Engineer: The target is a BLUF domain-containing protein from Acidocella: MPYSLLYVSRTLLKFPAGNAEVKNIVAVSLARNAGLDVTGALISTPSYFAQVLEGAQPAVAELMSSIRRDQRHAEVKILTEGEVPVRRFSNWSMAYSGYATYVDDYIEPFFALASPAQAARLSQRLIQLMLEFTRQEPGMKPGPSRL

The starting antibody Fv is: VH: EVQLVESGGGLIQPGGSLRLSCAASGLTVSSNYMSWVRQAPGKGLEWVSVIQDSGSTYYADSVKGRFTISRDNSKNTLYLQMNSLRAEDTAVYYCARIKLMRMSWGQGTLVTVSS VL: DIQMTQSPSSLSASVGDRVTITCQASQDIQIFLNWYQQKPGKAPKLLIYDADILETGVPSRFSGSGSGTDFTFTISSLQPEDIATYYCQQQSVFGATFGQGTRLEIK

This is the structural model for those sequences.
Amino acid sequence: MPYSLLYVSRTLLKFPAGNAEVKNIVAVSLARNAGLDVTGALISTPSYFAQVLEGAQPAVAELMSSIRRDQRHAEVKILTEGEVPVRRFSNWSMAYSGYATYVDDYIEPFFALASPAQAARLSQRLIQLMLEFTRQEPGMKPGPSRL
Amino acid sequence: EVQLVESGGGLIQPGGSLRLSCAASGLTVSSNYMSWVRQAPGKGLEWVSVIQDSGSTYYADSVKGRFTISRDNSKNTLYLQMNSLRAEDTAVYYCARIKLMRMSWGQGTLVTVSS
Amino acid sequence: DIQMTQSPSSLSASVGDRVTITCQASQDIQIFLNWYQQKPGKAPKLLIYDADILETGVPSRFSGSGSGTDFTFTISSLQPEDIATYYCQQQSVFGATFGQGTRLEIK
């Protein structure tokens, strides 16, 4: 059964210059995650990162260790982790990179006071948003994460 | 306080052109997904167009090729350029901001297309 | 393009009745289904977003449920001020689609 991990963090990158660093993160992640058979999605805004990782538990743990040490973000919070029946993401991709305040509204509550029940519901909403962002745009070819 | 104020509606003949405006306050248009929705008299709501924060645009099939959504960030204003207008384009046009995958609406501006 | 099929198209009920309106999507829209109330001459008012979350200031007699393709809107005890047309709406990052609407009247 695949292992799934969802985390959020505060970015330490400054924007718009940080967009170049985000492109570098994506390029490195595409190659590394494909090599580890890890799937998922990344969100980047000027305030936050959010990411879901799916794969073998040792591979996810290895990636998470590197992510915790990364100096481009701080306040890393694991929202959910554990075995899941099936993968929800077919590959790893950048789900969103942009400035929309409504994307921050899905992440910001995890840095405020929330009950455990609210946190569980909000985590499901965030995963569903990532799934929507990775949905194929009408008329576009699938599979950008392998590029 | 968020406010969306539509303007530019009016009476126009078939085949004509019209530009609607939506002045925003309490939000930044370029940092939001912004949308137009219309409602023909006595009919239901019909989504028309969206502009994403990236600047990417999408349209309903009924208006594709005739309508253009755009924005002016210096004026914090959303636009809908409507060309080749038809009688079936007669509607109240609402400006909306998308937040948490839901819409917040303006009050609408009426467009009447008739001979 | 996603189609939203809302039913019934019209409904009459008595004050105090439980009212149920359904909405079906032509494909999986996850939780991104909203419910709006519209009174004549007014802009639509959001009642419920993300299938089951009540908007601030909306009375607790309103509720929603569902995910995927099948969604339900409920008024637990109909009040006279609930006379309106109700719309479901899917929201995606590429666009939106509304149901045809349900006109609700008091008997």
């Amino acid at each position: 059964m695949p292992y799934s991990l969802l985390y959020v963090s505060r970015t330490l990158l400054k924007f718009p210059a940080g967009n170049a660093e985000v492109k570098n993160i994506v390029a490195v992640s595409l190659a590394r995650n494909a090599g580890l058979d890890v799937t998922g999605a990344l969100i980047s805004t000027p305030s936050y990162f959010a990411q879901v990782l799916e794969g073998a538990q040792p591979a996810v743990a290895e990636l998470m260790s590197s992510i915790r040490r990364d100096q481009r973000h701080a306040e890393v919070k694991i929202l959910t982790e554990g075995e899941v029946p099936v993968r929800r993401f077919s590959n790893w991709s950048m789900a969103y990179s942009g400035y929309a305040t409504y994307v921050d509204d899905y992440i910001e509550p995890f840095f405020a006071l929330a009950s455990p029940a609210q946190a569980a519901r909000l985590s499901q909403r965030l995963i569903q948003l990532m799934l929507e962002f990775t949905r194929q745009e009408p008329g576009m070819k699938p599979g950008p994460s392998r590029l | 306080e968020v406010q969306l104020v539509e303007s530019g509606g009016g009476l126009i003949q078939p085949g004509g052109s019209l530009r609607l405006s939506c002045a925003a306050s309490g939000l930044t248009v370029s940092s939001n997904y912004m949308s137009w929705v219309r409602q023909a008299p006595g009919k239901g709501l019909e989504w028309v167009s969206v502009i994403q924060d990236s600047g990417s645009t999408y349209y309903a099939d009924s208006v594709k090729g005739r309508f253009t959504i755009s924005r002016d960030n210096s004026k914090n204003t959303l636009y809908l350029q409507m060309n080749s207008l038809r009688a079936e384009d007669t509607a109240v046009y609402y400006c909306a901001r998308i937040k948490l995958m839901r819409m917040s609406w303006g009050q609408g501006t009426l467009v009447t297309v008739s001979s | 393009d996603i189609q939203m099929t809302q039913s019934p198209s019209s409904l009459s009920a008595s004050v105090g009745d439980r009212v149920t309106i359904t909405c079906q999507a032509s494909q999986d829209i996850q939780i991104f289904l909203n419910w709006y109330q519209q009174k004549p001459g007014k802009a639509p008012k959001l009642l419920i977003y993300d299938a089951d979350i009540l908007e601030t200031g909306v009375p607790s007699r309103f509720s929603g449920s569902g995910s995927g393709t099948d969604f339900t809107f409920t008024i637990s005890s109909l009040q006279p001020e609930d006379i309106a047309t109700y719309y479901c709406q899917q929201q995606s990052v590429f666009g939106a689609t509304f149901g045809q609407g349900t006109r609700l009247e008091i008997k």

Analyst: All structures and binding outcomes here are computed predictions, not measurements.

Engineer: Numbering each chain sequentially, with target residues unprefixed, is binding diminished with alanine in place of H:Tyr33, serine in place of H:Asp53 and isoleucine in place of H:Leu100?

Analyst: Yes, predicted binding is diminished. Originally H:Tyr33 rests against Tyr102, H:Asp53 hydrogen-bonds to Tyr96 and the Ala100 backbone, and H:Leu100 meets Asp105 and Tyr106. The variant cannot be placed reliably, so the start remains the working design.

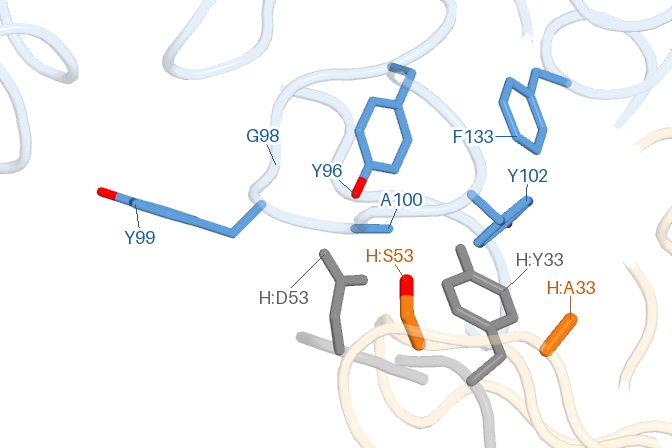
Serine replaces H:Asp53 and alanine H:Tyr33 near Tyr96 and Tyr102, with old side chains gray, new ones orange and target residues blue. These views use one predicted model apiece and draw its polar contacts as dashes; a bond that most other predictions lack is treated as absent in the text.

Engineer: Are aspartate in place of H:Ile98, phenylalanine in place of L:Ile31 and isoleucine in place of L:Val93 likely to strengthen binding?

Analyst: Yes, a large gain is predicted, making this the working design. The pose shifts, and the longer L:Ile93 keeps Glu132 and Phe133 while reaching Gln136, which H:Gln52 now hydrogen-bonds. L:Phe31 trades Arg125 and Gln128 for Arg121 and Gln124, and H:Asp98 newly grazes Tyr102. Fuller packing may help, but no swap is isolated.

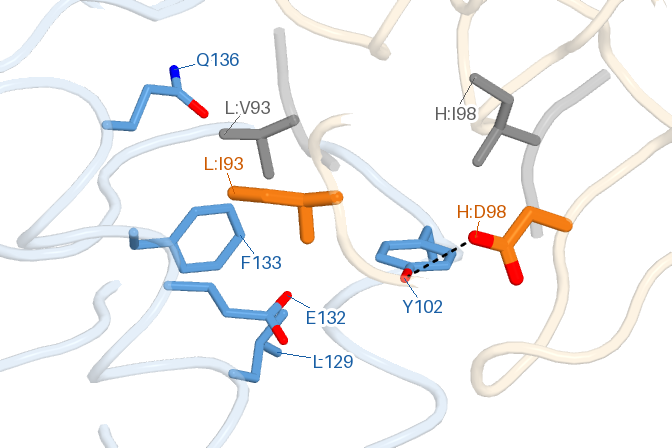
Isoleucine replaces L:Val93 and aspartate H:Ile98 near Tyr102, Glu132 and Phe133.

Engineer: Is the variant with phenylalanine in place of H:Asp53, histidine in place of H:Tyr58 and tryptophan in place of H:Leu100 worse than the working design?

Analyst: Yes, far worse in predicted binding. H:Phe53 and H:Trp100 cover more target surface, but hydrogen bonds from H:Asp53 to Tyr96 and H:Ser31 to Thr101 vanish, and H:His58 makes no lasting contact. Added bulk apparently cannot replace those polar links.

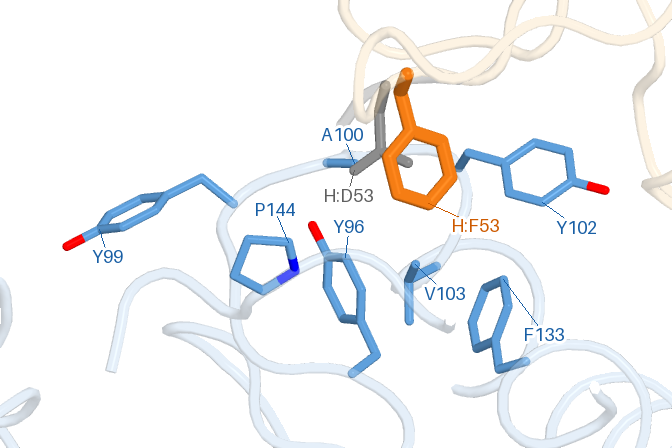
Phenylalanine replaces H:Asp53 near Tyr96, Ala100 and Tyr102.

Engineer: Do arginine in place of H:Met101, methionine in place of L:Phe31 and valine in place of L:Ile93 improve binding?

Analyst: No, modelled binding worsens. H:Arg101 trades packing against Arg125 for a salt bridge to Glu132, while L:Met31 keeps the same partners. L:Val93 and H:Gln52 both lose Gln136 as the pose shifts, which may outweigh the bridge.

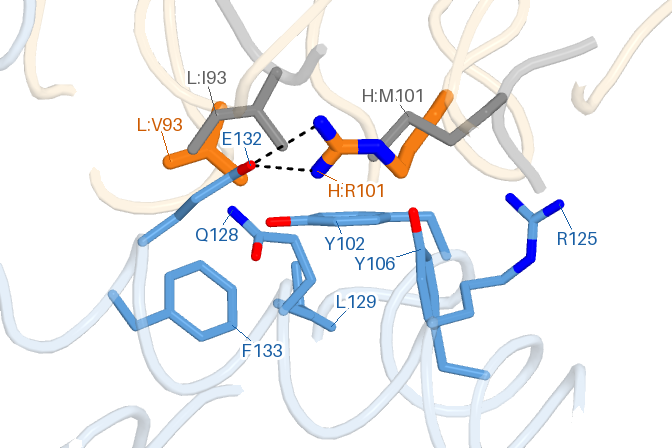
Valine replaces L:Ile93 and arginine H:Met101 near Arg125, Glu132 and Phe133.

Engineer: True or false: glycine in place of L:Asp50, phenylalanine in place of L:Ile53 and leucine in place of L:Ile93 would cost binding.

Analyst: True, much predicted binding is lost, and no dependable pose emerges. Previously L:Ile53 lies against Arg121 and L:Ile93 against Glu132, Phe133 and Gln136. Glycine cannot keep the salt bridge from L:Asp50 to Arg125, a plausible contributor.

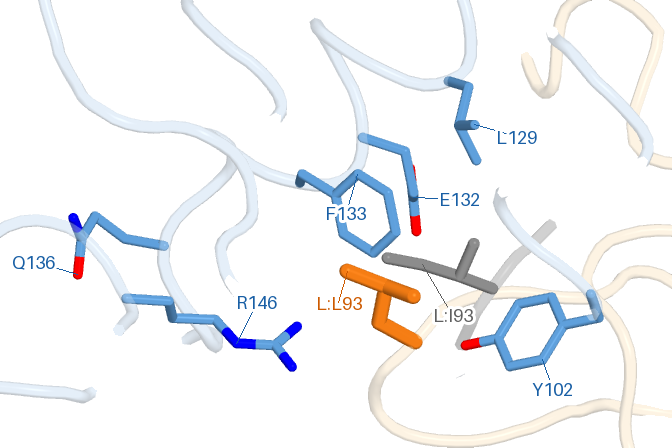
Leucine replaces L:Ile93 near Glu132, Phe133 and Gln136.

Engineer: Do glycine in place of H:Tyr33, glutamate in place of H:Asp53 and leucine in place of H:Met101 cost us anything?

Analyst: Yes, computed binding falls sharply, and the variant's placement is uncertain. Glycine removes the ring touching Tyr102, glutamate may be too long for the Tyr96 hydrogen bond, and branched leucine may fit Arg125 differently.

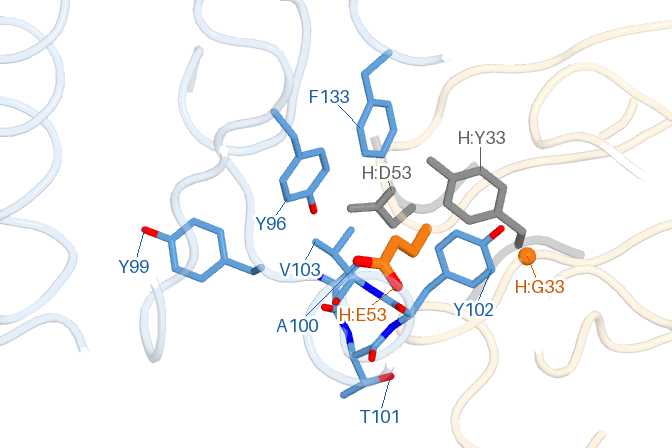
Glutamate replaces H:Asp53 and glycine H:Tyr33 near Tyr96 and Tyr102, overlaid on the earlier pose.

Engineer: Is binding diminished with asparagine in place of H:Asp53, tryptophan in place of L:Phe31 and tyrosine in place of L:Asp52?

Analyst: Yes, greatly diminished in the prediction. H:Asn53 still hydrogen-bonds to Tyr96, and L:Trp31 keeps Arg121 and Gln124. L:Tyr52 forfeits a salt bridge to Arg121, but L:Asp50 gains one in the shifted pose, so the contacts don't explain so large a drop.

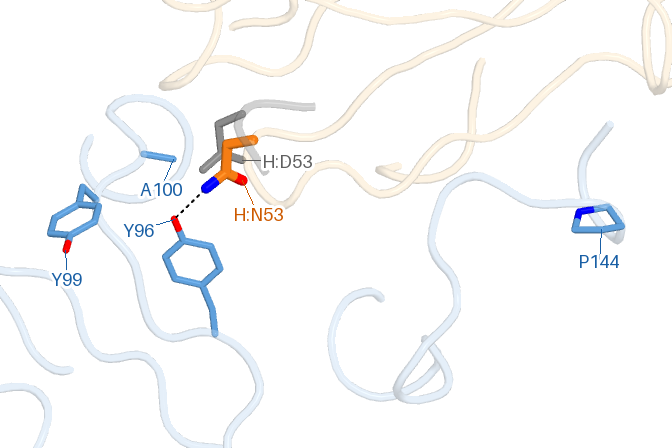
Asparagine replaces H:Asp53 near Tyr96 and Ala100.

Engineer: Are phenylalanine in place of L:Gln30, glutamate in place of L:Asp52 and tyrosine in place of L:Phe94 likely to strengthen binding?

Analyst: Yes, stronger binding is predicted, and this becomes the working design. L:Phe30 exchanges a Gln128 hydrogen bond for packing against Gln128 and Leu131. The longer L:Glu52 bridges Arg125 as well as Arg121. L:Tyr94, with its added hydroxyl, hydrogen-bonds to the backbone of Arg135 and Glu137. Together these seem to outweigh the hydrogen bonds H:Ser31 and H:Gln52 lose as the pose moves.

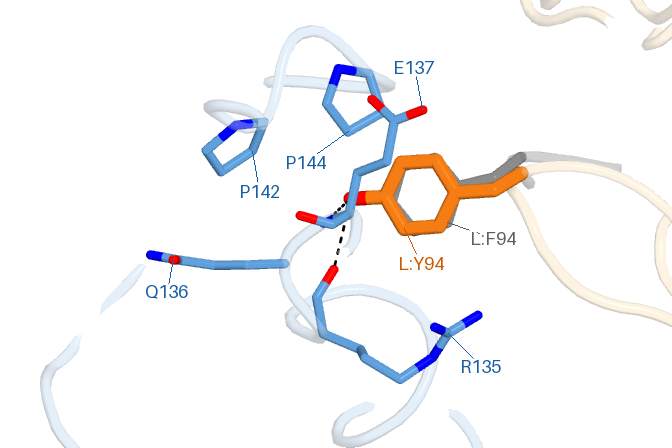
Tyrosine replaces L:Phe94 near Arg135 and Glu137, with the old binder overlaid on the new pose.

Engineer: Is the variant with aspartate in place of H:Ser54, leucine in place of L:Phe32 and histidine in place of L:Tyr94 a worse binder?

Analyst: Yes, it is predicted to be worse. H:Asp54 loses a faint Arg146 contact, L:Leu32 keeps Glu132 but leaves Gln128 and Leu129, and L:His94 merely brushes Arg135. The smaller light-chain residues probably lack the reach.

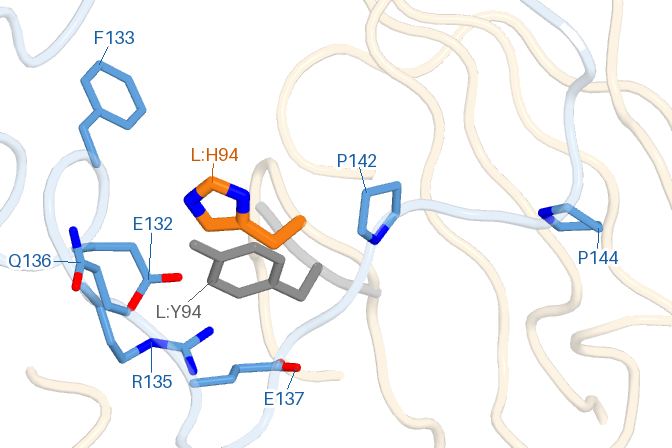
Histidine replaces L:Tyr94 near Arg135, Gln136 and Glu137.

Engineer: Do proline in place of H:Tyr33, phenylalanine in place of H:Tyr58 and leucine in place of L:Ile93 improve binding?

Analyst: No, modelled binding is far worse. H:Phe58 loses Glu137 in a shifted pose, yet H:Pro33 meets Tyr102 more fully and L:Leu93 keeps isoleucine's contacts. That explains little, though proline might distort its loop.

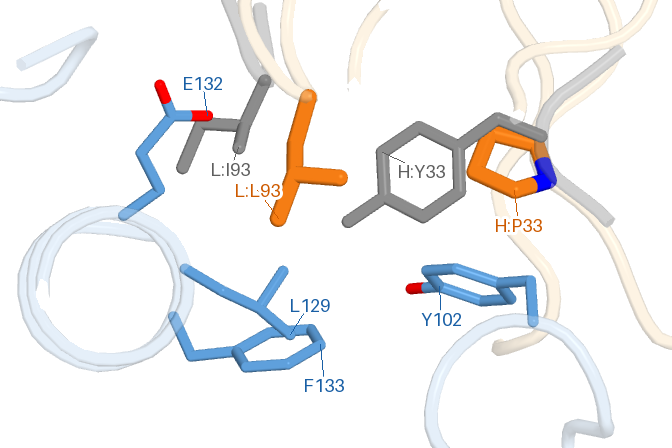
Leucine replaces L:Ile93 and proline H:Tyr33 near Tyr102 and Phe133, with the old binder overlaid on the new pose.

Engineer: True or false: leucine in place of L:Asp50, threonine in place of L:Ile93 and phenylalanine in place of L:Tyr94 would cost binding.

Analyst: True, the expected loss is large, with no trustworthy pose. Leucine cannot reproduce aspartate's hydrogen bond to Tyr106, threonine offers Phe133 less nonpolar surface, and phenylalanine has no hydroxyl for the Arg135 and Glu137 backbone. Any could contribute.

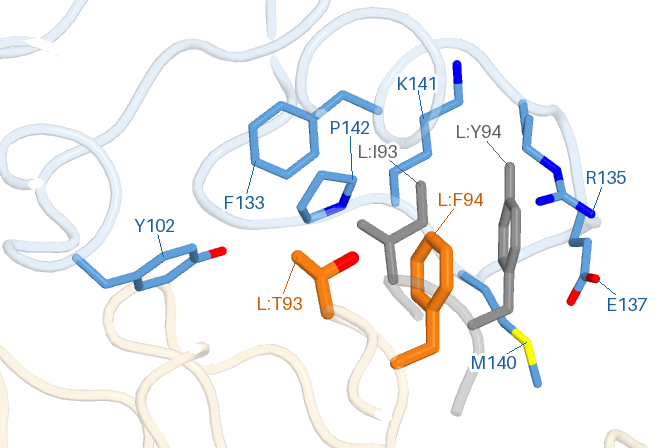
Phenylalanine replaces L:Tyr94 and threonine L:Ile93 near Phe133, Arg135 and Glu137.

Engineer: Do isoleucine in place of L:Phe30, tryptophan in place of L:Phe32 and tyrosine in place of L:Ser92 cost us anything?

Analyst: Yes, predicted binding drops steeply. The phenylalanines cover the helix around Gln128, while L:Ser92 skims Glu132 and Arg135. Larger rings might crowd that helix, but this trial's pose is too uncertain to tell.

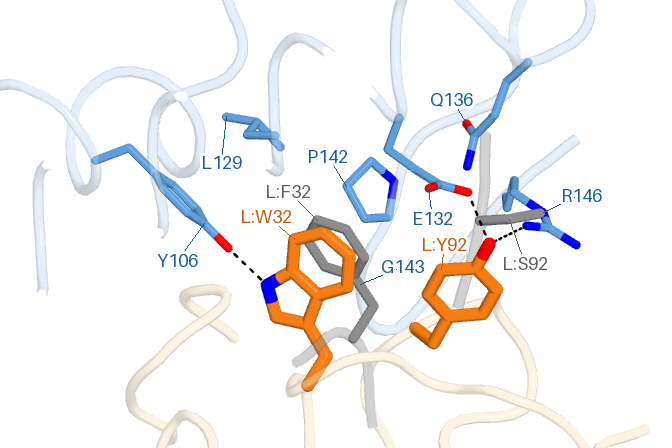
Tryptophan replaces L:Phe32 and tyrosine L:Ser92 near Leu129 and Glu132.

Engineer: Is binding diminished with arginine in place of H:Met101, proline in place of L:Ile93 and phenylalanine in place of L:Tyr94?

Analyst: Yes, computed binding is greatly diminished. The pose shifts, with H:Arg101 keeping Tyr106 and adding a salt bridge to Asp105. However, L:Pro93, lacking a backbone NH, loses the Glu132 hydrogen bond, and L:Phe94 retains only packing against Glu137. The lost hydrogen bonds probably dominate.

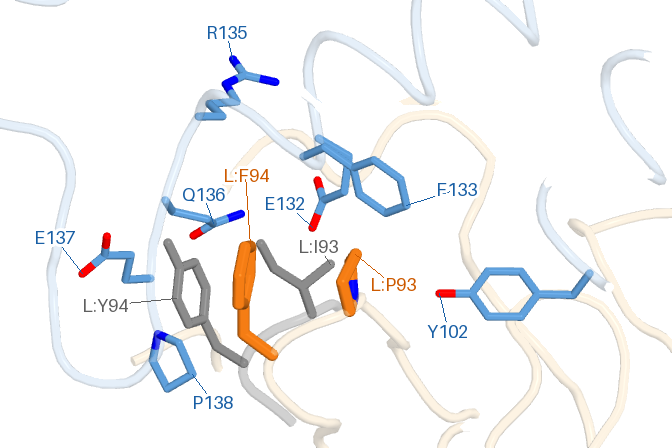
Phenylalanine replaces L:Tyr94 and proline L:Ile93 near Glu132, Arg135 and Glu137.

Engineer: Are lysine in place of H:Tyr58, leucine in place of L:Ile53 and tryptophan in place of L:Ser92 likely to strengthen binding?

Analyst: No, they are predicted to weaken it severely. Beforehand, H:Tyr58 rests on Glu137, while L:Ile53 and L:Ser92 only graze the target. Without a reliable new pose, crowding by tryptophan remains a guess.

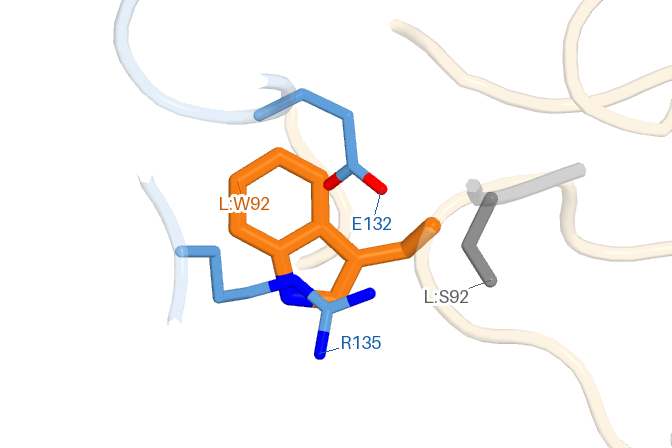
Tryptophan replaces L:Ser92 near Glu132 and Arg135, overlaid on the earlier pose.

Engineer: Is the variant with leucine in place of L:Phe30, tyrosine in place of L:Asp50 and arginine in place of L:Glu52 worse than the working design?

Analyst: Yes, far worse in predicted binding, and its placement is unresolved. It removes the ring against Gln128 and Leu131 and the aspartate bonded to Tyr106. L:Arg52 may also repel Arg121 and Arg125, which glutamate attracts.

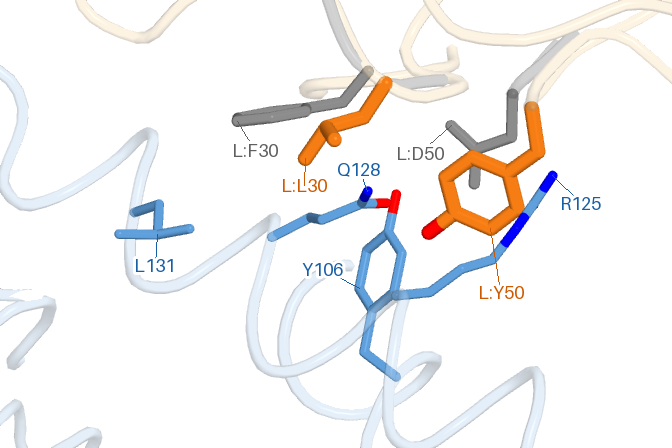
Leucine replaces L:Phe30 and tyrosine L:Asp50 near Tyr106, Arg125 and Gln128, overlaid on the earlier pose.

Engineer: Which design is best overall?

Analyst: The one carrying the swaps from the second and eighth trials, predicted to bind far better than the start: VH: EVQLVESGGGLIQPGGSLRLSCAASGLTVSSNYMSWVRQAPGKGLEWVSVIQDSGSTYYADSVKGRFTISRDNSKNTLYLQMNSLRAEDTAVYYCARDKLMRMSWGQGTLVTVSS VL: DIQMTQSPSSLSASVGDRVTITCQASQDIFFFLNWYQQKPGKAPKLLIYDAEILETGVPSRFSGSGSGTDFTFTISSLQPEDIATYYCQQQSIYGATFGQGTRLEIK

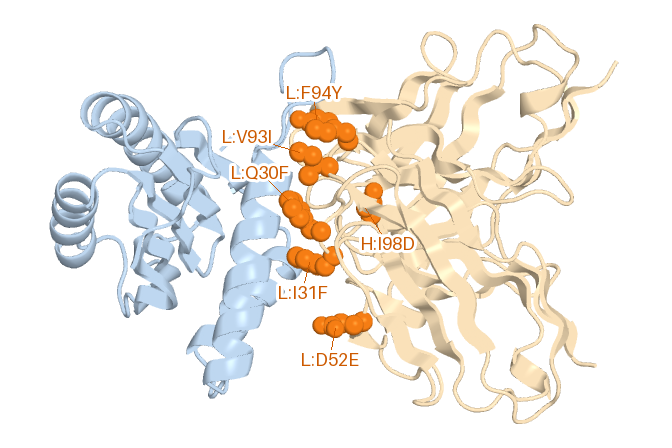
The whole final complex shows the target in pale blue, the binder in pale orange and changed side chains as orange spheres.

Engineer: What does this target want from a binder?

Analyst: The predictions favor aromatic rings at L:30, L:31 and L:32 against the helix around Gln128, and acidic side chains at L:50 and L:52 facing Tyr106, Arg121 and Arg125. They favor isoleucine at L:93, backbone-bonded to Glu132 and lying against Phe133, and tyrosine at L:94 for the following target loop. On the heavy chain, H:Asp53 bonds to Tyr96, H:Tyr58 meets Glu137, and H:Lys99, H:Leu100 and H:Met101 cover Tyr102 and Tyr106.

Because the swaps come in groups, each preference is an inference. The predictions argue against removing or reversing those acidic charges, dropping the L:Tyr94 hydroxyl, shrinking H:Tyr33, or introducing proline at L:93 or large rings at L:92.